Side-chain changes in a minibinder against a Mesorhizobium protein

The target is the transferrin-binding protein-like solute binding protein from Mesorhizobium.

Target sequence: MSATFEGKPWTASFTLAQTMQMGGKPMLNLSGTEQGFPTKTFNSMLALKDPNDLAGSYKLKTGSGANSANFNILDSGAMVGHVRFASGEIVIDKYDAAAKTISGHFSASGKDESGKPEELADGKFSGIQVTAQ

Starting binder sequence: SKSAAEILEEALIEALMNAAAVLADAVVEKSEGGVPSEADQEELKELYKEVINELRKEVIRLLAEVRKAEAESGGDNN

Structure prediction before any mutation:
């Protein structure tokens, strides 16, 4: 998983994709972590349209129980940066049901805690294995 | 306007994603120099899965309690 954050490359080597039920709603948790000091993690919680075919477009919106995403920056366990994304899209371009892998692209925009505009641009992921909860 | 249950659900989903980031940071700290072994990565993925599942169960329980309280109080004005 990779993207551009604050005009710099962000590359996540530790990724997770997990399906689950939240109050009877099928959800996908998709995340990636760039190792380092600080650690930078993209997280998303997506409302699945079809739990048997994950491919599709998942639009990020403020409010309304829709798809959610954020970006957290941690330094030795302390959260030193946090962006809640208010717009953007996660697109799962391919779901390989035999391998249970997803590939796709994303972008997201929001504000950090001080109100500074932040963007995660040119997001891509390939072959992330999906596990069931 | 949003109900109390909807506000709680959004807050709990955000908290769940934040907990995931804290766990990912712990993975990096364990790996001394930032490169965990394949075995350590798999162990930590399983631990992450377990933590997320326990948090999900807590979210579901709390939402059920809030929705019940809203129904009993006539919710639209509270």
């Amino acid at each position: 998983m990779s993207a551009t954050f604050e005009g710099k490359p962000w590359t996540a080597s530790f990724t997770l994709a997990q399906t689950m039920q939240m109050g009877g709603k099928p959800m996908l948790n998709l995340s990636g972590t760039e190792q380092g000091f600080p650690t930078k993690t993209f997280n998303s919680m997506l409302a699945l349209k079809d739990p048997n075919d994950l491919a599709g477009s998942y639009k990020l919106k403020t409010g309304s129980g829709a798809n959610s995403a954020n970006f957290n920056i941690l330094d030795s366990g302390a959260m030193v940066g946090h962006v809640r994304f208010a717009s953007g899209e996660i697109v799962i371009d391919k779901y390989d049901a035999a391998a249970k892998t997803i590939s796709g692209h994303f972008s997201a925009s929001g504000k950090d805690e001080s109100g500074k505009p932040e963007e995660l641009a040119d997001g891509k992921f390939s072959g992330i294995q999906v596990t069931a909860q | 306007s949003k109900s109390a249950a909807e506000i709680l659900e959004e807050a709990l989903i955000e908290a769940l994603m934040n907990a995931a980031a804290v766990l990912a940071d712990a993975v990096v700290e364990k790996s001394e120099g930032g490169v965990p072994s394949e075995a350590d990565q798999e162990e930590l993925k399983e631990l992450y899965k377990e933590v997320i599942n326990e948090l999900r169960k807590e979210v579901i329980r709390l939402l059920a309690e809030v929705r019940k309280a809203e129904a009993e109080s006539g919710g639209d004005n509270n």

Every structure here is a computed model of target and binder together, and every binding outcome is predicted from those models, not measured.

What does M17S, in the binder's first helix, do to the starting design, our first reference?

Prediction: Predicted affinity decreases, and the reference stays. M17 lies against target N43, S44, M45, S68, A69 and N70. Serine is probably too short to cover that patch, though this candidate cannot be placed reliably on the target.

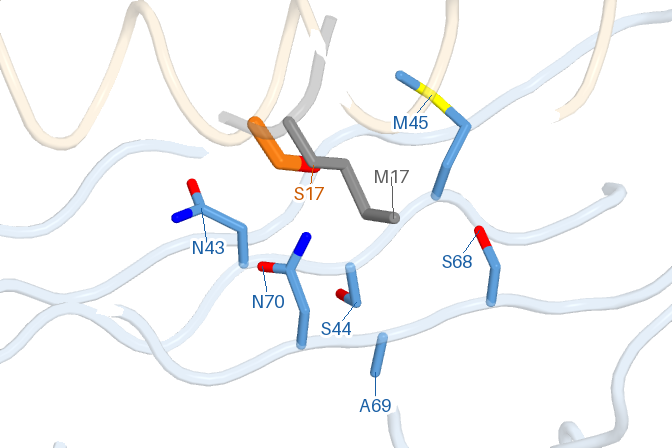
M17S, with the old side chain gray, the new one orange, and target N43 to M45 and S68 to N70 blue. Throughout, dashed lines are the polar contacts of just the one model drawn; the discussion ignores those that don't recur across predictions.

What happens with A20N+A21H, one turn along the same helix?

Prediction: The pair decreases predicted affinity and is dropped. Binder A20 only grazes target N43, while A21 rests on target T41 and N72. Larger polar groups may fit poorly against these strands, but the modelled pose is too uncertain to show their contacts.

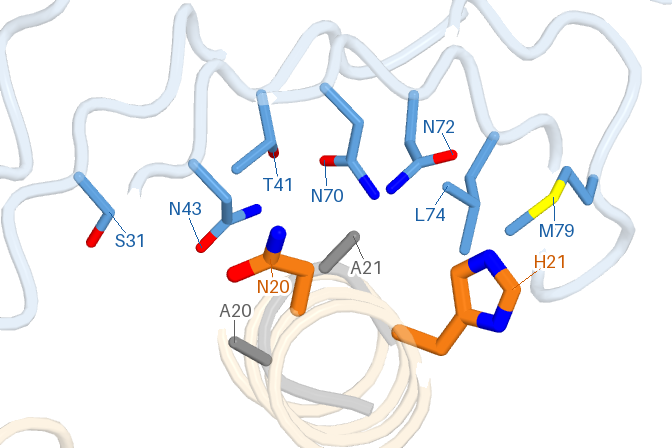
A20N+A21H laid onto the reference pose, near target T41, N43 and N72.

How does N53K+I60N, in the second helix, fare?

Prediction: Predicted affinity increases greatly, and this candidate becomes the reference. Binder N53 gives up a hydrogen bond to target Q133, and neither new side chain holds a lasting contact. In the binder's connecting loop, G33 gains a backbone hydrogen bond with target G36, and V35 meets target S13. The contacts at the mutated sites do not explain the gain.

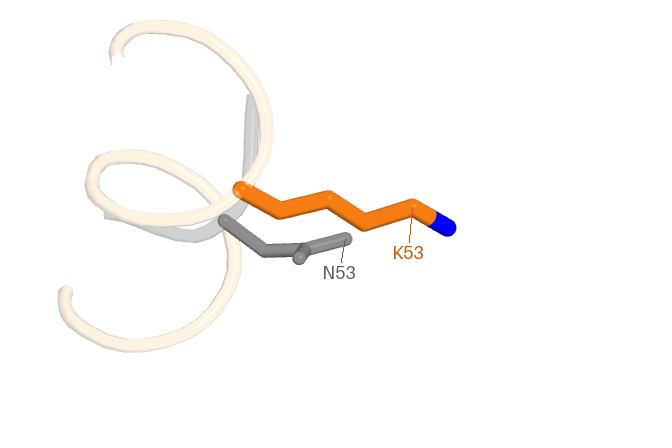
N53K, with the old binder laid onto the new pose and no target residue near enough to draw.

What should we expect from A21S+E43V, one mutation in each helix?

Prediction: There is a decrease in predicted affinity, so neither is kept. Binder S21 hydrogen bonds to target N43 and N72 but loses alanine's packing on T41, while binder position 43 stays off the interface. The new bonds may not repay the cost of stripping water from a hydroxyl.

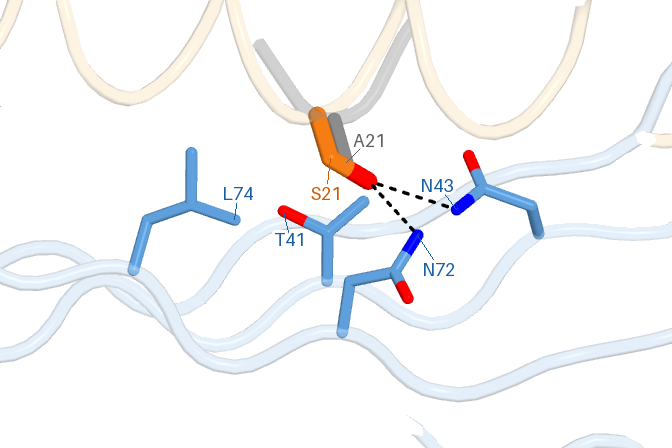
A21S among target T41, N43, N72 and L74.

And E10K+I13L, early in the first helix?

Prediction: Predicted affinity decreases sharply, and the reference holds. Binder E10 hydrogen bonds to the backbone of target S64, whereas lysine bonds to target G65, N67 and S68. At binder position 13, packing moves from target M45 to M22. Either the reversed charge or the altered branching could be responsible.

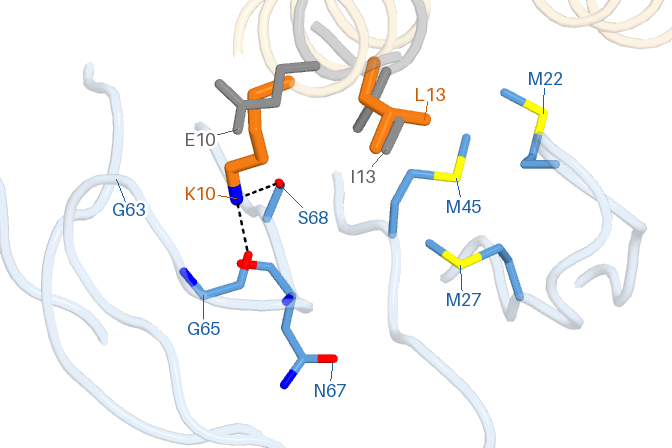
E10K+I13L with target M22, M45, G65, N67 and S68.

What follows from I52S, alone in the second helix?

Prediction: A large increase in predicted affinity makes this the reference. Isoleucine rests on target M20, while serine hydrogen bonds to target Q133. Binder I13, M17 and V27 also gain packing on target M22, M45 and F14, respectively. A small polar residue seems to suit the nearby glutamine and may let the first helix settle more closely.

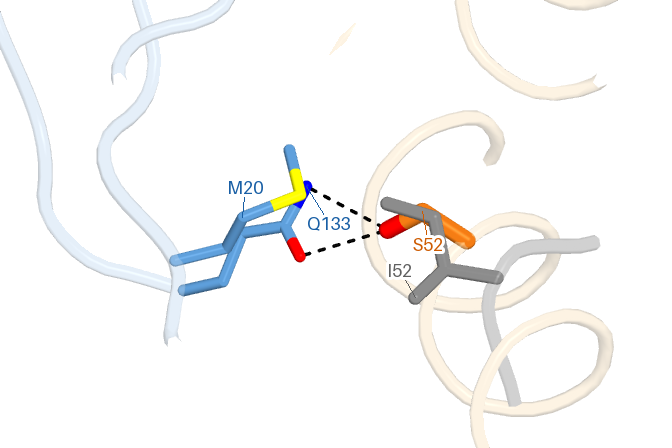
I52S beside target M20 and Q133.

How does L12A+L44F+R56V+V59Y, spread over both helices, compare?

Prediction: Predicted affinity increases, and all four carry forward. Binder F44 keeps the contact with target F14 and adds target L16, while Y59 reaches target M22. Binder A12 largely lets go of M22, and V56 loses arginine's packing and its hydrogen bonds to target Q21 and Q133. Aromatic rings on hydrophobic surface plausibly outweigh those losses, but no single mutation can be credited.

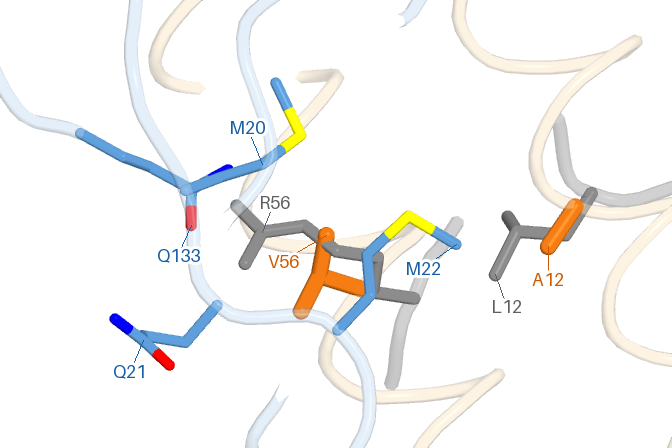
R56V and L12A with target M20, Q21, M22 and Q133.

What about D25P+Y48S, again involving both helices?

Prediction: The decrease in predicted affinity is large, and both are discarded. Binder D25 hydrogen bonds to target T39 and the G77 backbone, while proline merely brushes T39. Binder Y48 covers target L16, Q18 and N29 and bonds to N29; serine retains only target L16. Proline may also distort the helix, adding to the loss of the ring.

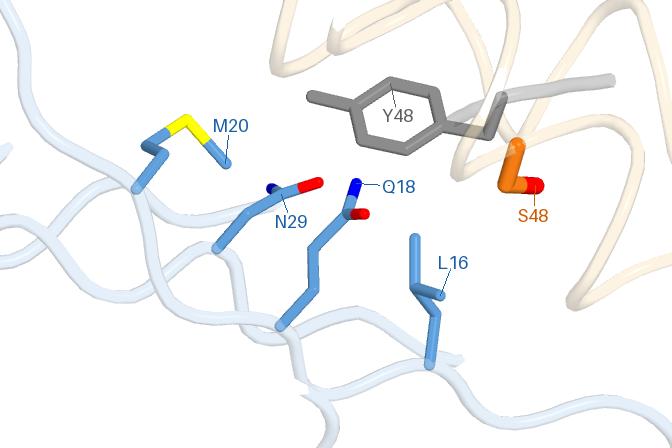
Y48S facing target L16, Q18, M20 and N29.

Where does E10D+L16P, within the first helix, take us?

Prediction: Predicted affinity decreases, leaving the reference in place. The shorter binder D10 loses the hydrogen bond to target S64. Binder L16 touches target M20, M22 and M45, but proline reaches only M45. Lost reach and a strained helix are both reasonable explanations.

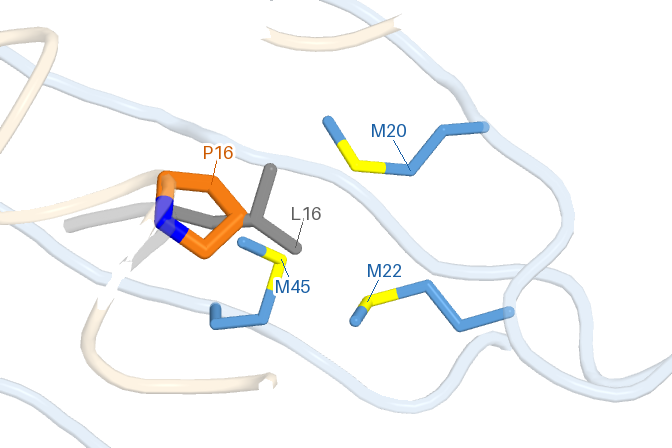
Binder L16P against target M20, M22 and M45.

What comes of E6D+D25A+V27R+E32D, along the first helix and into the loop?

Prediction: Together they decrease predicted affinity and are set aside. Binder A25 still touches target T39 and L74 but cannot make aspartate's hydrogen bonds. Binder R27 puts a charged side chain on target F14, D6 adds a bond to target S64, and D32 has no stable partner. The loop's bond to target G36 also goes, so the cause is hard to assign.

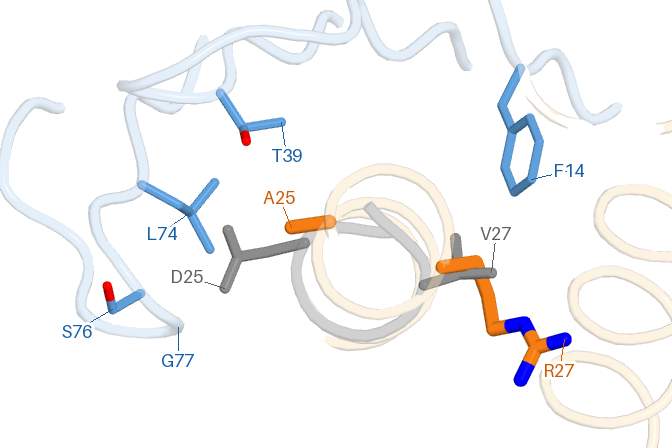
D25A and V27R with target F14, T39, L74 and G77.

What is the effect of K49Q+N60D, both in the second helix?

Prediction: Predicted affinity is essentially unchanged, as is our choice of reference. Binder Q49 keeps the contact with target Q133, adding target Q18 and a hydrogen bond to the A132 backbone. Binder D60 bonds to the backbone of target G23 just as asparagine does. Extra polar contacts need not bring a net gain.

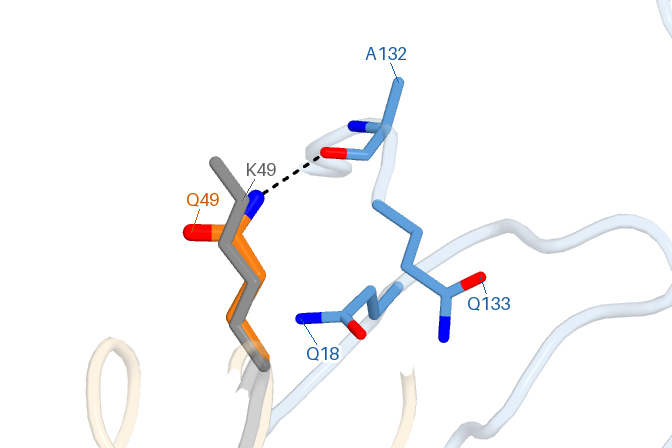
K49Q near target Q18, A132 and Q133.

How about S1D+M17N+Y59V+R67K, scattered along the chain?

Prediction: This candidate decreases predicted affinity and is not retained. Binder N17 hydrogen bonds to target N29 and S68, but of methionine's broad packing only target N43 remains. Binder V59 still touches target M22, while D1 and K67 have no lasting contacts. Losing methionine is a likely cause, consistent with M17S.

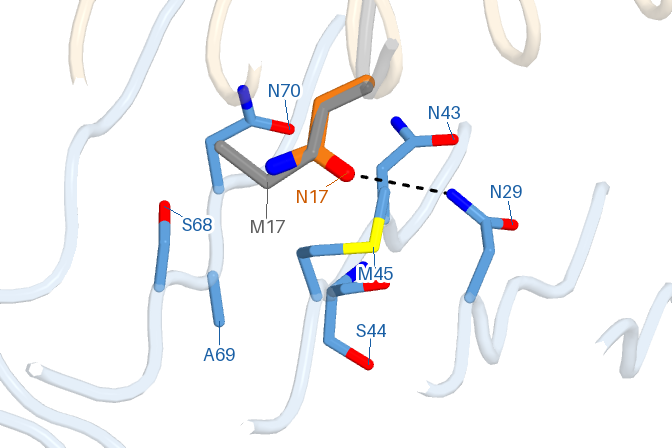
M17N with target N29, N43, M45, S68 and N70.

What does A20M+A21L+V27E+V56S, mostly in the first helix, bring?

Prediction: Predicted affinity stays about level, and the reference stands. The binder's new methionine lies on target S31 and N43, L21 adds target L74, and S56 bonds to target Q133. Meanwhile binder E27 nearly leaves target F14, and M17 loses target A69 and N70. Gains and losses may cancel, and larger nonpolar residues appear to fit at binder positions 20 and 21.

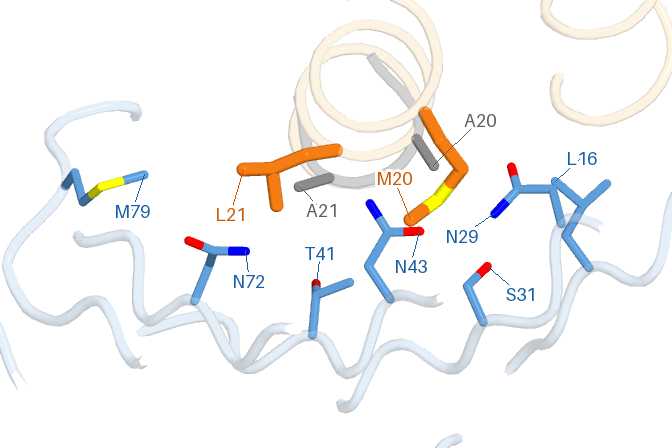
A20M and A21L near target S31, T41, N43 and N72.

What happens when E6F+E9K replaces two glutamates early in the first helix?

Prediction: Little changes in predicted affinity, and the pair is not adopted. Binder K9 loses glutamate's salt bridge to target K25 and its bonds to S64 and G65, while F6 rests on target G63 in place of S64. A new salt bridge from binder E10 to target R84 may compensate.

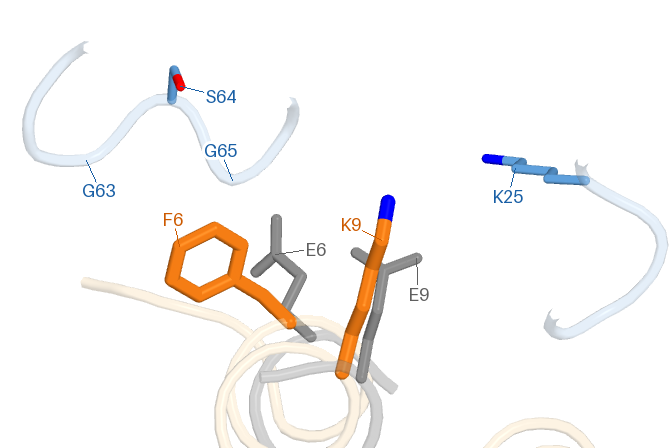
E6F+E9K with target K25, G63, S64 and G65.

And P36I+Y59M, in the loop and second helix?

Prediction: Predicted affinity decreases, so we keep the reference. Binder I36 retains target F14 and adds Q35, and M59 still meets target M22. However, binder G33 and V35 lose their holds on target G36 and S13. Proline's rigidity may help shape the loop, or methionine may substitute poorly for the ring.

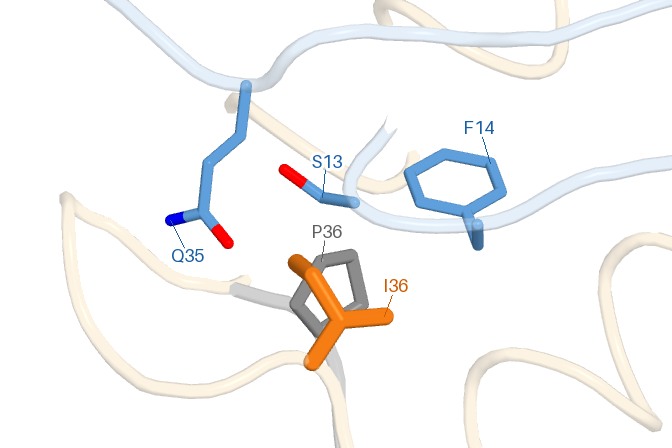
P36I beside target S13, F14 and Q35.

How does the first helix respond to E9N+V22A?

Prediction: Predicted affinity holds roughly steady, with no change of reference. Binder N9 loses the salt bridge to target K25 and the bonds to target S64 and G65, while binder position 22 only skims target L74 either way. As with E9K, this suggests that E9 contributes less than its contacts imply.

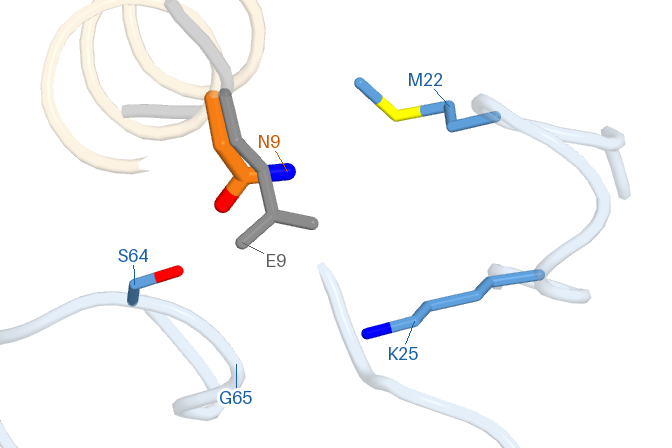
E9N near target M22, K25, S64 and G65.

What do we get from D25S+K53N+N60E+R67K, across both helices?

Prediction: The candidate roughly matches the reference in predicted affinity and does not replace it. Binder S25 keeps target L74 but loses aspartate's hydrogen bonds. Binder N53 bonds to target Q133, E60 preserves the bond to target G23, and K67 has no steady partner. D25 therefore seems replaceable, at least in this company.

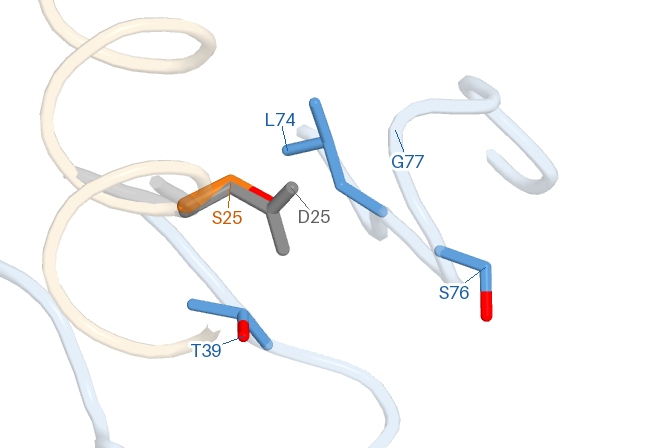
D25S with target T39, L74, S76 and G77.

Where does M17Q+Y59S, one in each helix, land?

Prediction: It decreases predicted affinity and is dropped. Binder Q17 hydrogen bonds with target N43, S68 and N70 but no longer lies on S44, M45 or A69. Binder S59 hardly reaches target M22. Polar bonds apparently fail to make up for the packing lost at the two sites.

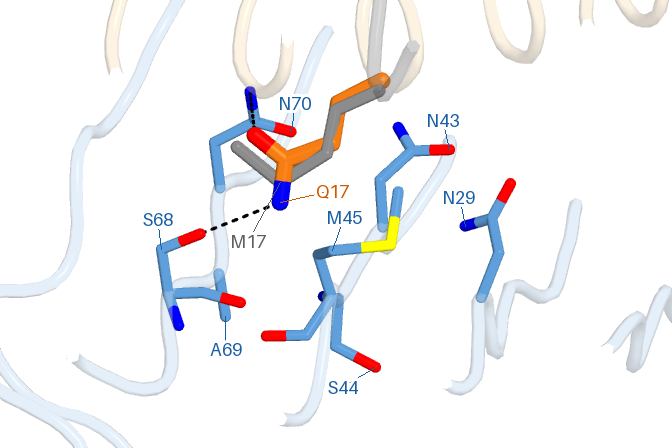
M17Q among target N43, M45, S68 and N70.

What does L16Y+Y59E do in the same two helices?

Prediction: Predicted affinity decreases, and the reference remains. Binder Y16 touches target M20, M22 and M45 as leucine does, and E59 still meets M22, although binder E9 loses its bond to target G65. The contacts explain little, but a hydroxyl and a negative charge may be unwelcome among methionines.

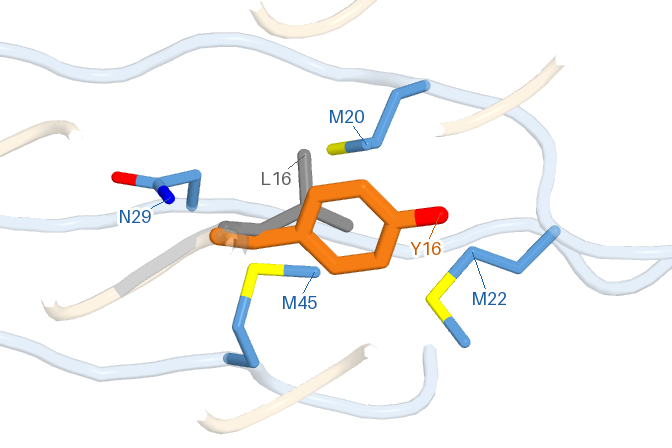
Binder L16Y with target M20, M22, N29 and M45.

The best design overall carries L12A+L44F+I52S+N53K+R56V+V59Y+I60N. Its predicted affinity is far above that of the start, and its interface is modelled with confidence.

Final binder sequence: SKSAAEILEEAAIEALMNAAAVLADAVVEKSEGGVPSEADQEEFKELYKEVSKELVKEYNRLLAEVRKAEAESGGDNN

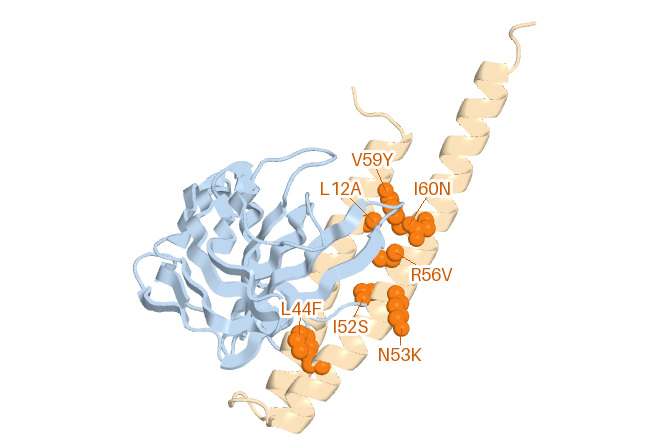
The final complex, with the target pale blue, the binder pale orange and side chains that differ from the start as orange spheres.

What, then, does this target want from a binder? The predictions favor hydrophobic coverage of its strands. In the first helix, that means M17 spanning target N43 to M45 and S68 to N70, I13 and L16 against the target's methionines, and a nonpolar residue at position 21. In the second, they favor aromatic rings, with F44 and Y48 around target L16 and Y59 on target M22, although these are only ever changed alongside other positions. Small, polar S52 beside target Q18 and Q133 is the one gain traced to a single mutation. K53 and N60 are favored as a pair, and the best design keeps P36 in its loop.

The predictions argue against short or polar replacements for binder M17, and against combinations that put proline in the first helix, remove the tyrosine at 48 or 59, or join E10K with I13L. They leave more freedom at binder positions 6, 9, 22 and 49, and they give no reason to trade broad packing at position 17 for extra hydrogen bonds.